# Shaping a nanobody around a helical arginine

An arginine on a helix of the target, an HNH domain-containing protein from Flavobacteriaceae, was the landmark of this binding site. Beside it lay a hydrophobic patch flanked by glutamates. The effects described here come from computed structures and computed outcomes, not measurements, and real binding may differ.

Target sequence: MRVSISEESHFIAHYLAKYADSYETLNLGNNTQTHNAICEVLDITESSFRRLRDEYDGFYENRKGFPNPESRKSRVEYKSRFENIEQKEYLREIKSILLKNKIDIKYDEINLEESLYEGGKVRIEINRYERSTKAKKECLKHYGRKCVLCGFEDKNSKYTNIEIIEVHHLKPISEINEEYIVNPIEDLRPVCPNCHRALHSKVPAYSIEELKIVLNNNC

Starting nanobody (VHH) sequence: QVQLVQSGGGLVQAGGSLRLSCAASVRLYRIYIMGWYRQAPGKQRELVADINNGGSTNYADSGKGRFTISRDNAKNTVYLQMNRLKPEDTAVYYCHAEQVLFPSDEAWGQGTQVTVSS

This is the structural model for those sequences.
């Protein structure tokens, strides 16, 4: 049985189909580079994503898409939801989707991936241990949205309607290069952005215990 | 998760007017459909009016011609203007929103009582 295609995949594929300048405005490189970057972020195969874009291309005139676009009822429904969003707002939301996933990965991989971001080419070395947003959601559901280092909670702050608590992988990703299944309770901890950046201020990253000692010594 | 905060409502004499407001916790470009349902005692919750992100409106027959729904993206708010109110319009009114992404994660407001006296 095939895995269901995410709504974010539909959202981005529709943008690429609707706007003649979509690849330029996304600024992720040529068409192949753009698809690869999106597929790595959204955990979808390039062939599946390209097929999805071809289905939405059928509604528009920018490329020859698959014929009879109206026959695919789910695509008609998604198109109707997305088509009235102004292009600038549409692009802003796409970048938010891509950046949110990149930010989670970037904080865990910041010292390894900075050079790959240059040149208008987004290449995210998505460690397979952290590709699943499901593991991150389970971590936050279990521990709550409270930083294990400083106790900050976004829920009871000026950020209460903005989800800014992040997850930190307890073992450095560079030390885990075998087949490894992330345990969201044992392997991940919630941290605020300040503490998350502090954890990665050196290579290898501080452990939680090391950083607690450093932070307590500043009293 | 989208939160909806309702305002307006209350007691009004028949023939009067009320304006209901519903503010969303997210920018409205993330909302596909937003609107109002109502439920009178012993009745099923029924659609009153909704508006989509393209400006298309849908009105139930009971309020058609008397009610106007509008969407103000700058204020993250949808309004229901109810004119020539009748005792039959007495109900609890609930704001409802369906997002562009993840439509199954719909949101409901807390409800507001509208009472139309004869």
């Amino acid at each position: 049985m095939r895995v269901s295609i995410s709504e974010e995949s539909h959202f981005i594929a529709h943008y690429l189909a609707k706007y003649a300048d979509s690849y330029e405005t996304l600024n992720l490189g040529n068409n192949t580079q753009t698809h690869n970057a999106i597929c790595e972020v959204l955990d979808i195969t390039e062939s599946s994503f390209r097929r999805l874009r071809d289905e939405y291309d059928g509604f528009y005139e920018n490329r020859k898409g698959f014929p009879n676009p109206e026959s695919r009822k789910s695509r008609v429904e998604y198109k109707s939801r997305f088509e009235n969003i102004e292009q600038k707002e549409y692009l802003r939301e796409i970048k938010s989707i891509l950046l949110k996933n990149k930010i989670d990965i970037k904080y865990d991989e910041i010292n390894l991936e900075e050079s790959l971001y240059e040149g208008g080419k987004v290449r995210i070395e998505i460690n397979r241990y952290e590709r699943s947003t499901k593991a991150k959601k389970e971590c936050l559901k279990h521990y709550g949205r409270k930083c294990v280092l400083c106790g900050f909670e976004d829920k009871n702050s000026k950020y209460t309607n903005i989800e800014i608590i992040e997850v930190h992988h307890l073992k450095p990703i560079s030390e885990i290069n075998e087949e490894y299944i992330v345990n969201p309770i044992e392997d991940l901890r919630p941290v605020c952005p300040n503490c998350h950046r502090a954890l990665h201020s050196k290579v290898p990253a501080y452990s939680i215990e090391e950083l607690k000692i450093v932070l307590n010594n500043n009293c | 998760q989208v939160q909806l905060v309702q305002s307006g409502g209350g007691l009004v004499q028949a023939g009067g007017s009320l304006r209901l407001s519903c503010a969303a916790s997210v920018r409205l470009y993330r909302i596909y459909i937003m609107g109002w349902y109502r439920q009178a005692p012993g009745k099923q919750r029924e659609l009153v009016a909704d508006i989509n992100n393209g400006g298309s409106t849908n009105y139930a027959d009971s309020g058609k011609g008397r009610f106007t729904i509008s969407r103000d993206n700058a204020k993250n708010t949808v309004y229901l203007q109810m004119n020539r109110l009748k005792p039959e319009d007495t109900a609890v009114y609930y704001c409802h929103a369906e997002q562009v992404l993840f439509p199954s994660d719909e949101a409901w407001g807390q409800g507001t009582q509208v009472t139309v006296s004869s």

Residues are numbered sequentially along each chain, not by an antibody scheme. The arginine was target R81. In the starting model, binder Y32 and P103 lay against it, E98 formed a salt bridge with it, and N53, Q99 and V100 made hydrogen bonds to it. Binder V100 also covered the patch formed by target F11, F82 and I85. Each trial made one replacement in the parent, meaning the best design up to that point, and was compared with it.

## The CDR1 edge and the CDR3 tip

The first trial replaced Y with K at binder position 29, in CDR1, where the tyrosine had rested against target E89. The variant came out far behind in the prediction and could not be placed reliably on the target. Lysine beside glutamate looks attractive, but any charge pairing apparently failed to make up for the loss of a broad, rigid ring.

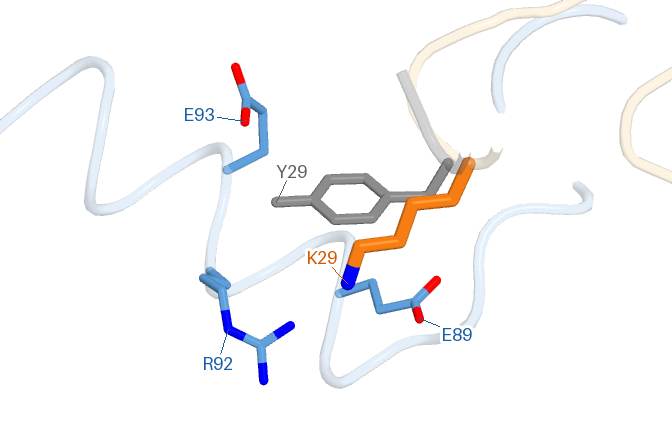
Y to K at position 29, overlaid on the parent's pose near target E89, R92 and E93, with the old side chain gray, the new one orange and target residues blue. In every panel, a dashed line is a polar contact in that particular model; a bond that most other predictions lack is treated as absent in the text.

Next came F to I at binder position 102, in CDR3. The phenylalanine had lain against target E7 and E8, with its backbone hydrogen-bonded to E7. This design was predicted to bind worse. Isoleucine kept the backbone bond but lost the packing, probably because a short, branched side chain cannot spread over the glutamates' carbon stems as a ring can.

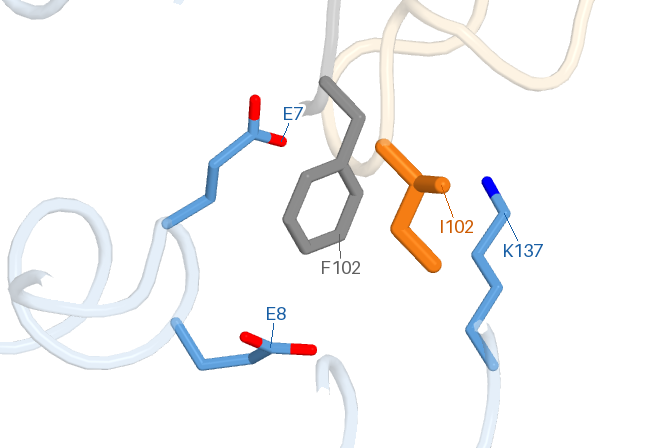
F to I at position 102, with target E7, E8 and K137.

The third trial changed Y to G at binder position 29, removing the ring that touched target E89. The replacement was predicted to be severely damaging, and no dependable binding arrangement emerged. Glycine offers no side chain for packing and makes a loop more flexible, either of which could have mattered.

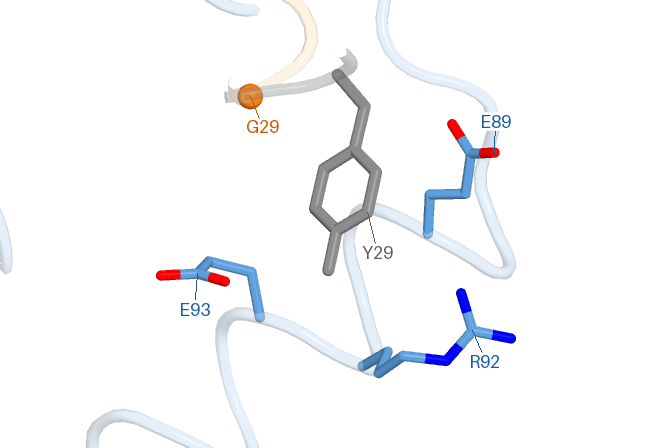
Y to G at position 29, overlaid on the parent's pose near target E89, R92 and E93.

At binder position 101, in CDR3, L became N. The leucine had nestled against target E7, F11 and F82. The variant was far inferior by the score, with its position on the target left uncertain. Asparagine is close to leucine in size, so polarity was the likely problem: phenylalanine rings are poor substitutes for the water that an amide gives up on burial.

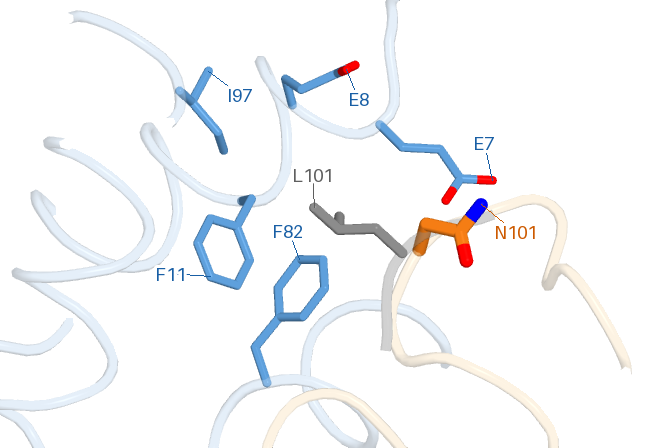
L to N at position 101, overlaid on the parent's pose near target E7, E8, F11, F82 and I97.

The fifth trial tried F to Y at binder position 102, adding a hydroxyl to the ring that lay on target E7 and E8. It came out ahead in the prediction and became the parent. Tyrosine kept the backbone bond to E7 and the packing against E8, though not against E7, and gained a hydrogen bond to E8. A ring with a polar tip probably suited glutamate well, matching both its carbon stem and its carboxylate.

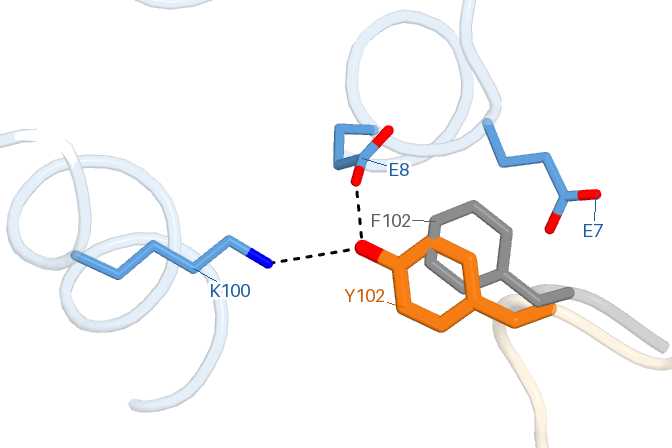
F to Y at position 102, with target E7, E8 and K100.

## CDR1 and the hydrophobic patch

In the new parent, binder R30 of CDR1 formed a salt bridge with target E93. Changing R to Y at position 30 gave a design predicted to bind worse. The tyrosine leaned on E93 and hydrogen-bonded to the backbone of target E89, while binder Y29 lost a contact it had made in this parent with target I85. The new interactions seemingly did not repay the loss of that contact and the charge pair.

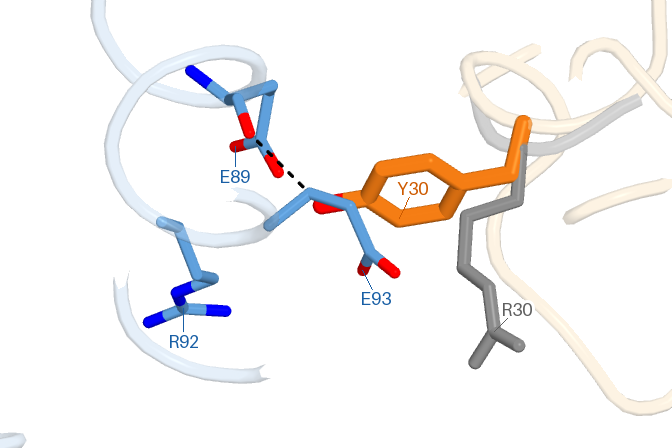
R to Y at position 30, with target E89, R92 and E93.

Another CDR1 trial changed Y to D at binder position 32, whose ring lay against target R81. The variant fell far behind in the prediction, and its docking was unreliable. Although aspartate complements arginine's charge, it is short and costly to strip of water. Broad contact with the arginine probably mattered more here than an opposite charge.

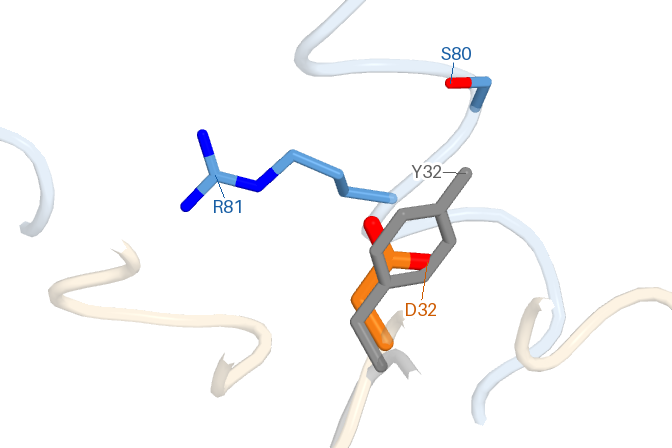
Y to D at position 32, with target S80 and R81.

Then L became I at binder position 101, the residue touching target E7, F11 and F82. This was predicted to be tolerated, scoring about level with the parent, which was retained. Isoleucine still met E7 and F11 but not F82. Binder Y29 also lost its contact with target I85, and binder Y102 its backbone bond to E7. Keeping a hydrophobic side chain of the same size appeared to be enough, despite the altered fit.

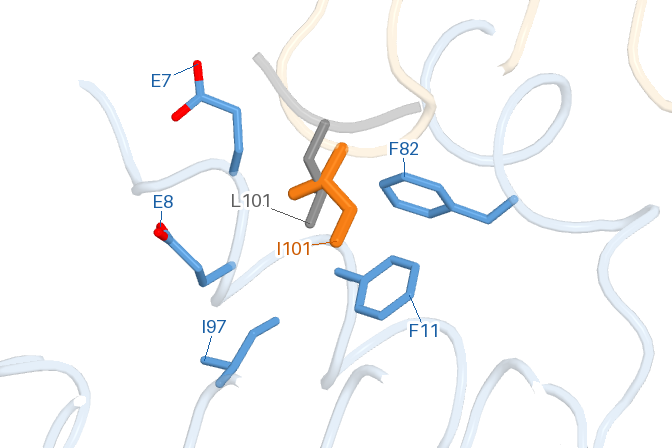
L to I at position 101, with target E7, E8, F11, F82 and I97.

The same leucine, set against target E7 and the two phenylalanines, was then changed from L to R at position 101. The prediction was for much worse binding, with no trustworthy placement. Even with glutamates nearby, a long, charged side chain probably fitted poorly against the aromatic patch. Together with the asparagine and isoleucine results, this suggested that the position needed a nonpolar residue.

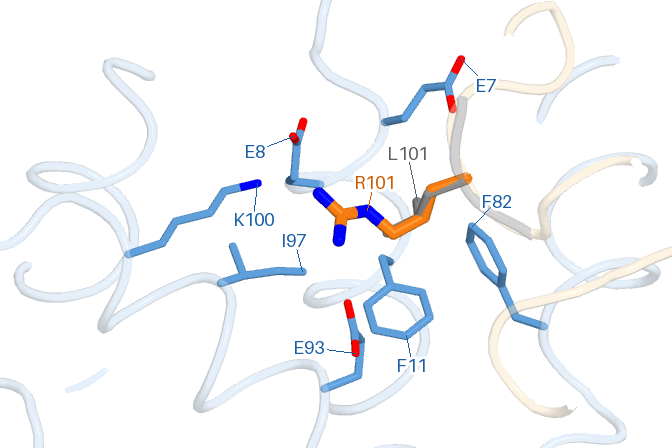
L to R at position 101, overlaid on the parent's pose near target E7, E8, F11, F82, E93, I97 and K100.

The tenth trial changed Y to I at binder position 29, where the parent's tyrosine touched target I85 and E89. This design was far inferior by the score and had no convincing bound arrangement. Lysine, glycine and isoleucine had all fared badly here, so hydrophobicity alone seemed insufficient. Tyrosine's flat shape and reach were probably important, although these trials did not separate the ring from its hydroxyl.

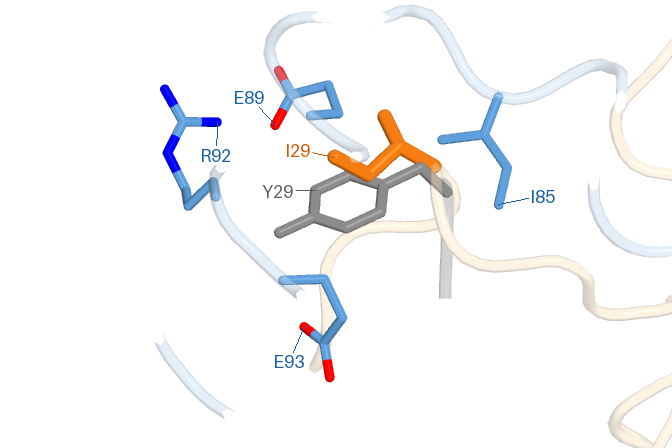
Y to I at position 29, overlaid on the parent's pose near target I85, E89, R92 and E93.

## Charged residues in CDR3 and CDR1

Binder E106, late in CDR3, had no consistent contact with the target. Replacing E with T at position 106 left the prediction essentially unchanged, and the parent stayed. Threonine made no lasting contact either, so the interface was probably indifferent to this loss of charge.

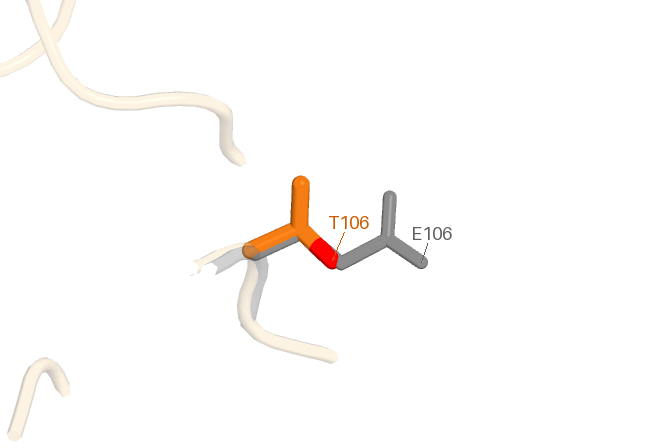
E to T at position 106, with the parent overlaid on the variant's pose and no target residue close enough to draw.

The following trial changed R to K at binder position 27, in CDR1. The arginine had formed a salt bridge with target E89 while sitting near the positively charged target R92. The replacement was predicted to be roughly neutral and was not carried forward. Lysine held no steady contact with the target, so an attraction and a repulsion had disappeared together and may have cancelled.

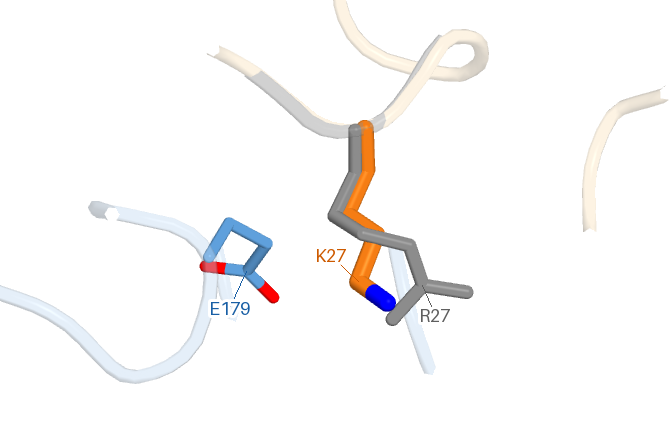
R to K at position 27, with the parent overlaid on the variant's pose and target E179 drawn.

## CDR3 around R81

At binder position 98, E was replaced with M, removing the glutamate that formed a salt bridge with target R81. The replacement was predicted to be advantageous, and this design became the parent. Methionine made no persistent target contact. Elsewhere, binder Y102 gained a hydrogen bond to the backbone of target E7, and binder Q99 lost its backbone bond to R81. These contacts did not clearly explain the gain. Methionine may have helped the loop settle, or the salt bridge may not have repaid the cost of drawing a glutamate out of water.

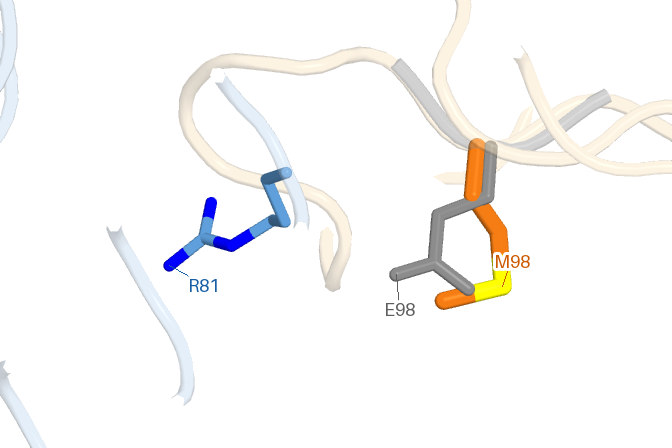
E to M at position 98, with target R81.

With M98 in place, P became H at binder position 103, where the proline had rested on target R81. The variant came out far behind in the prediction. Histidine still touched R81, but binder Y102 lost both its packing against target E7 and its bond to that residue's backbone, and binder R30 no longer lay against target E93. Proline's restricted backbone had probably held the loop in a shape that supported the other contacts.

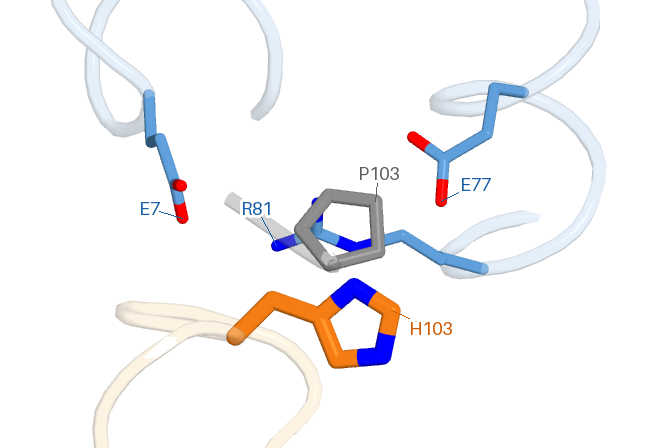
P to H at position 103, with target E7, E77 and R81.

A further trial changed Q to S at binder position 99, which had no steady target contact in this parent. The change was predicted to be highly damaging, leaving the binder without a reliable placement. Direct contacts could not account for this. Glutamine may have supported the conformation of CDR3, whose next residues met the hydrophobic patch.

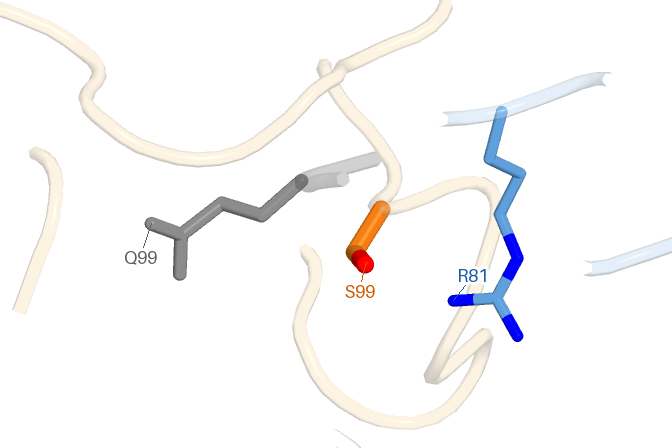
Q to S at position 99, overlaid on the parent's pose near target R81.

## What the target wants from a binder

The best design carried F to Y at position 102 and E to M at position 98. It was predicted to bind far better than the starting nanobody, although its modelled interface was only moderately certain.

Final nanobody sequence: QVQLVQSGGGLVQAGGSLRLSCAASVRLYRIYIMGWYRQAPGKQRELVADINNGGSTNYADSGKGRFTISRDNAKNTVYLQMNRLKPEDTAVYYCHAMQVLYPSDEAWGQGTQVTVSS

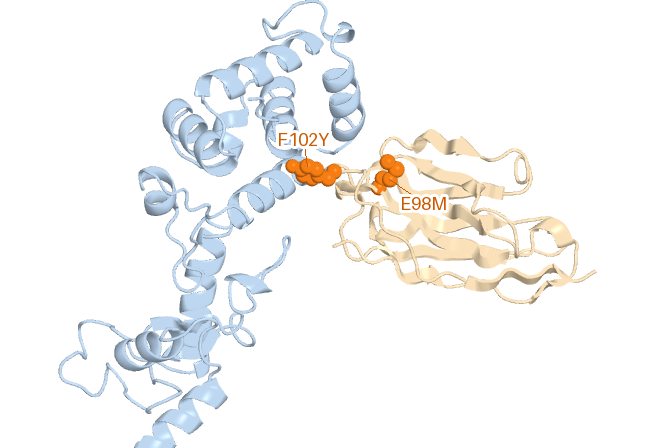
The whole final complex, with the target pale blue, the binder pale orange and the side chains that differ from the start shown as orange spheres.

The predictions favored a hydrophobic centre, with binder L101 against target F11 and F82 and isoleucine an acceptable substitute. Binder V100 shared that patch and hydrogen-bonded to target R81, as did binder N53, but neither was varied. Around this centre, the predictions favored tyrosines: binder Y29 against target E89 and E93, Y32 against R81, and Y102 against E7 and E8.

They also favored binder R30 paired with target E93, methionine over glutamate at position 98, and keeping Q99 and P103, probably for loop shape. Positions 27 and 106 each accepted the one replacement tried. The changes to avoid were polar or charged residues at position 101, loss of the ring at positions 29, 32 or 102, and trading good packing for an opposite charge simply because a charged target residue lay nearby.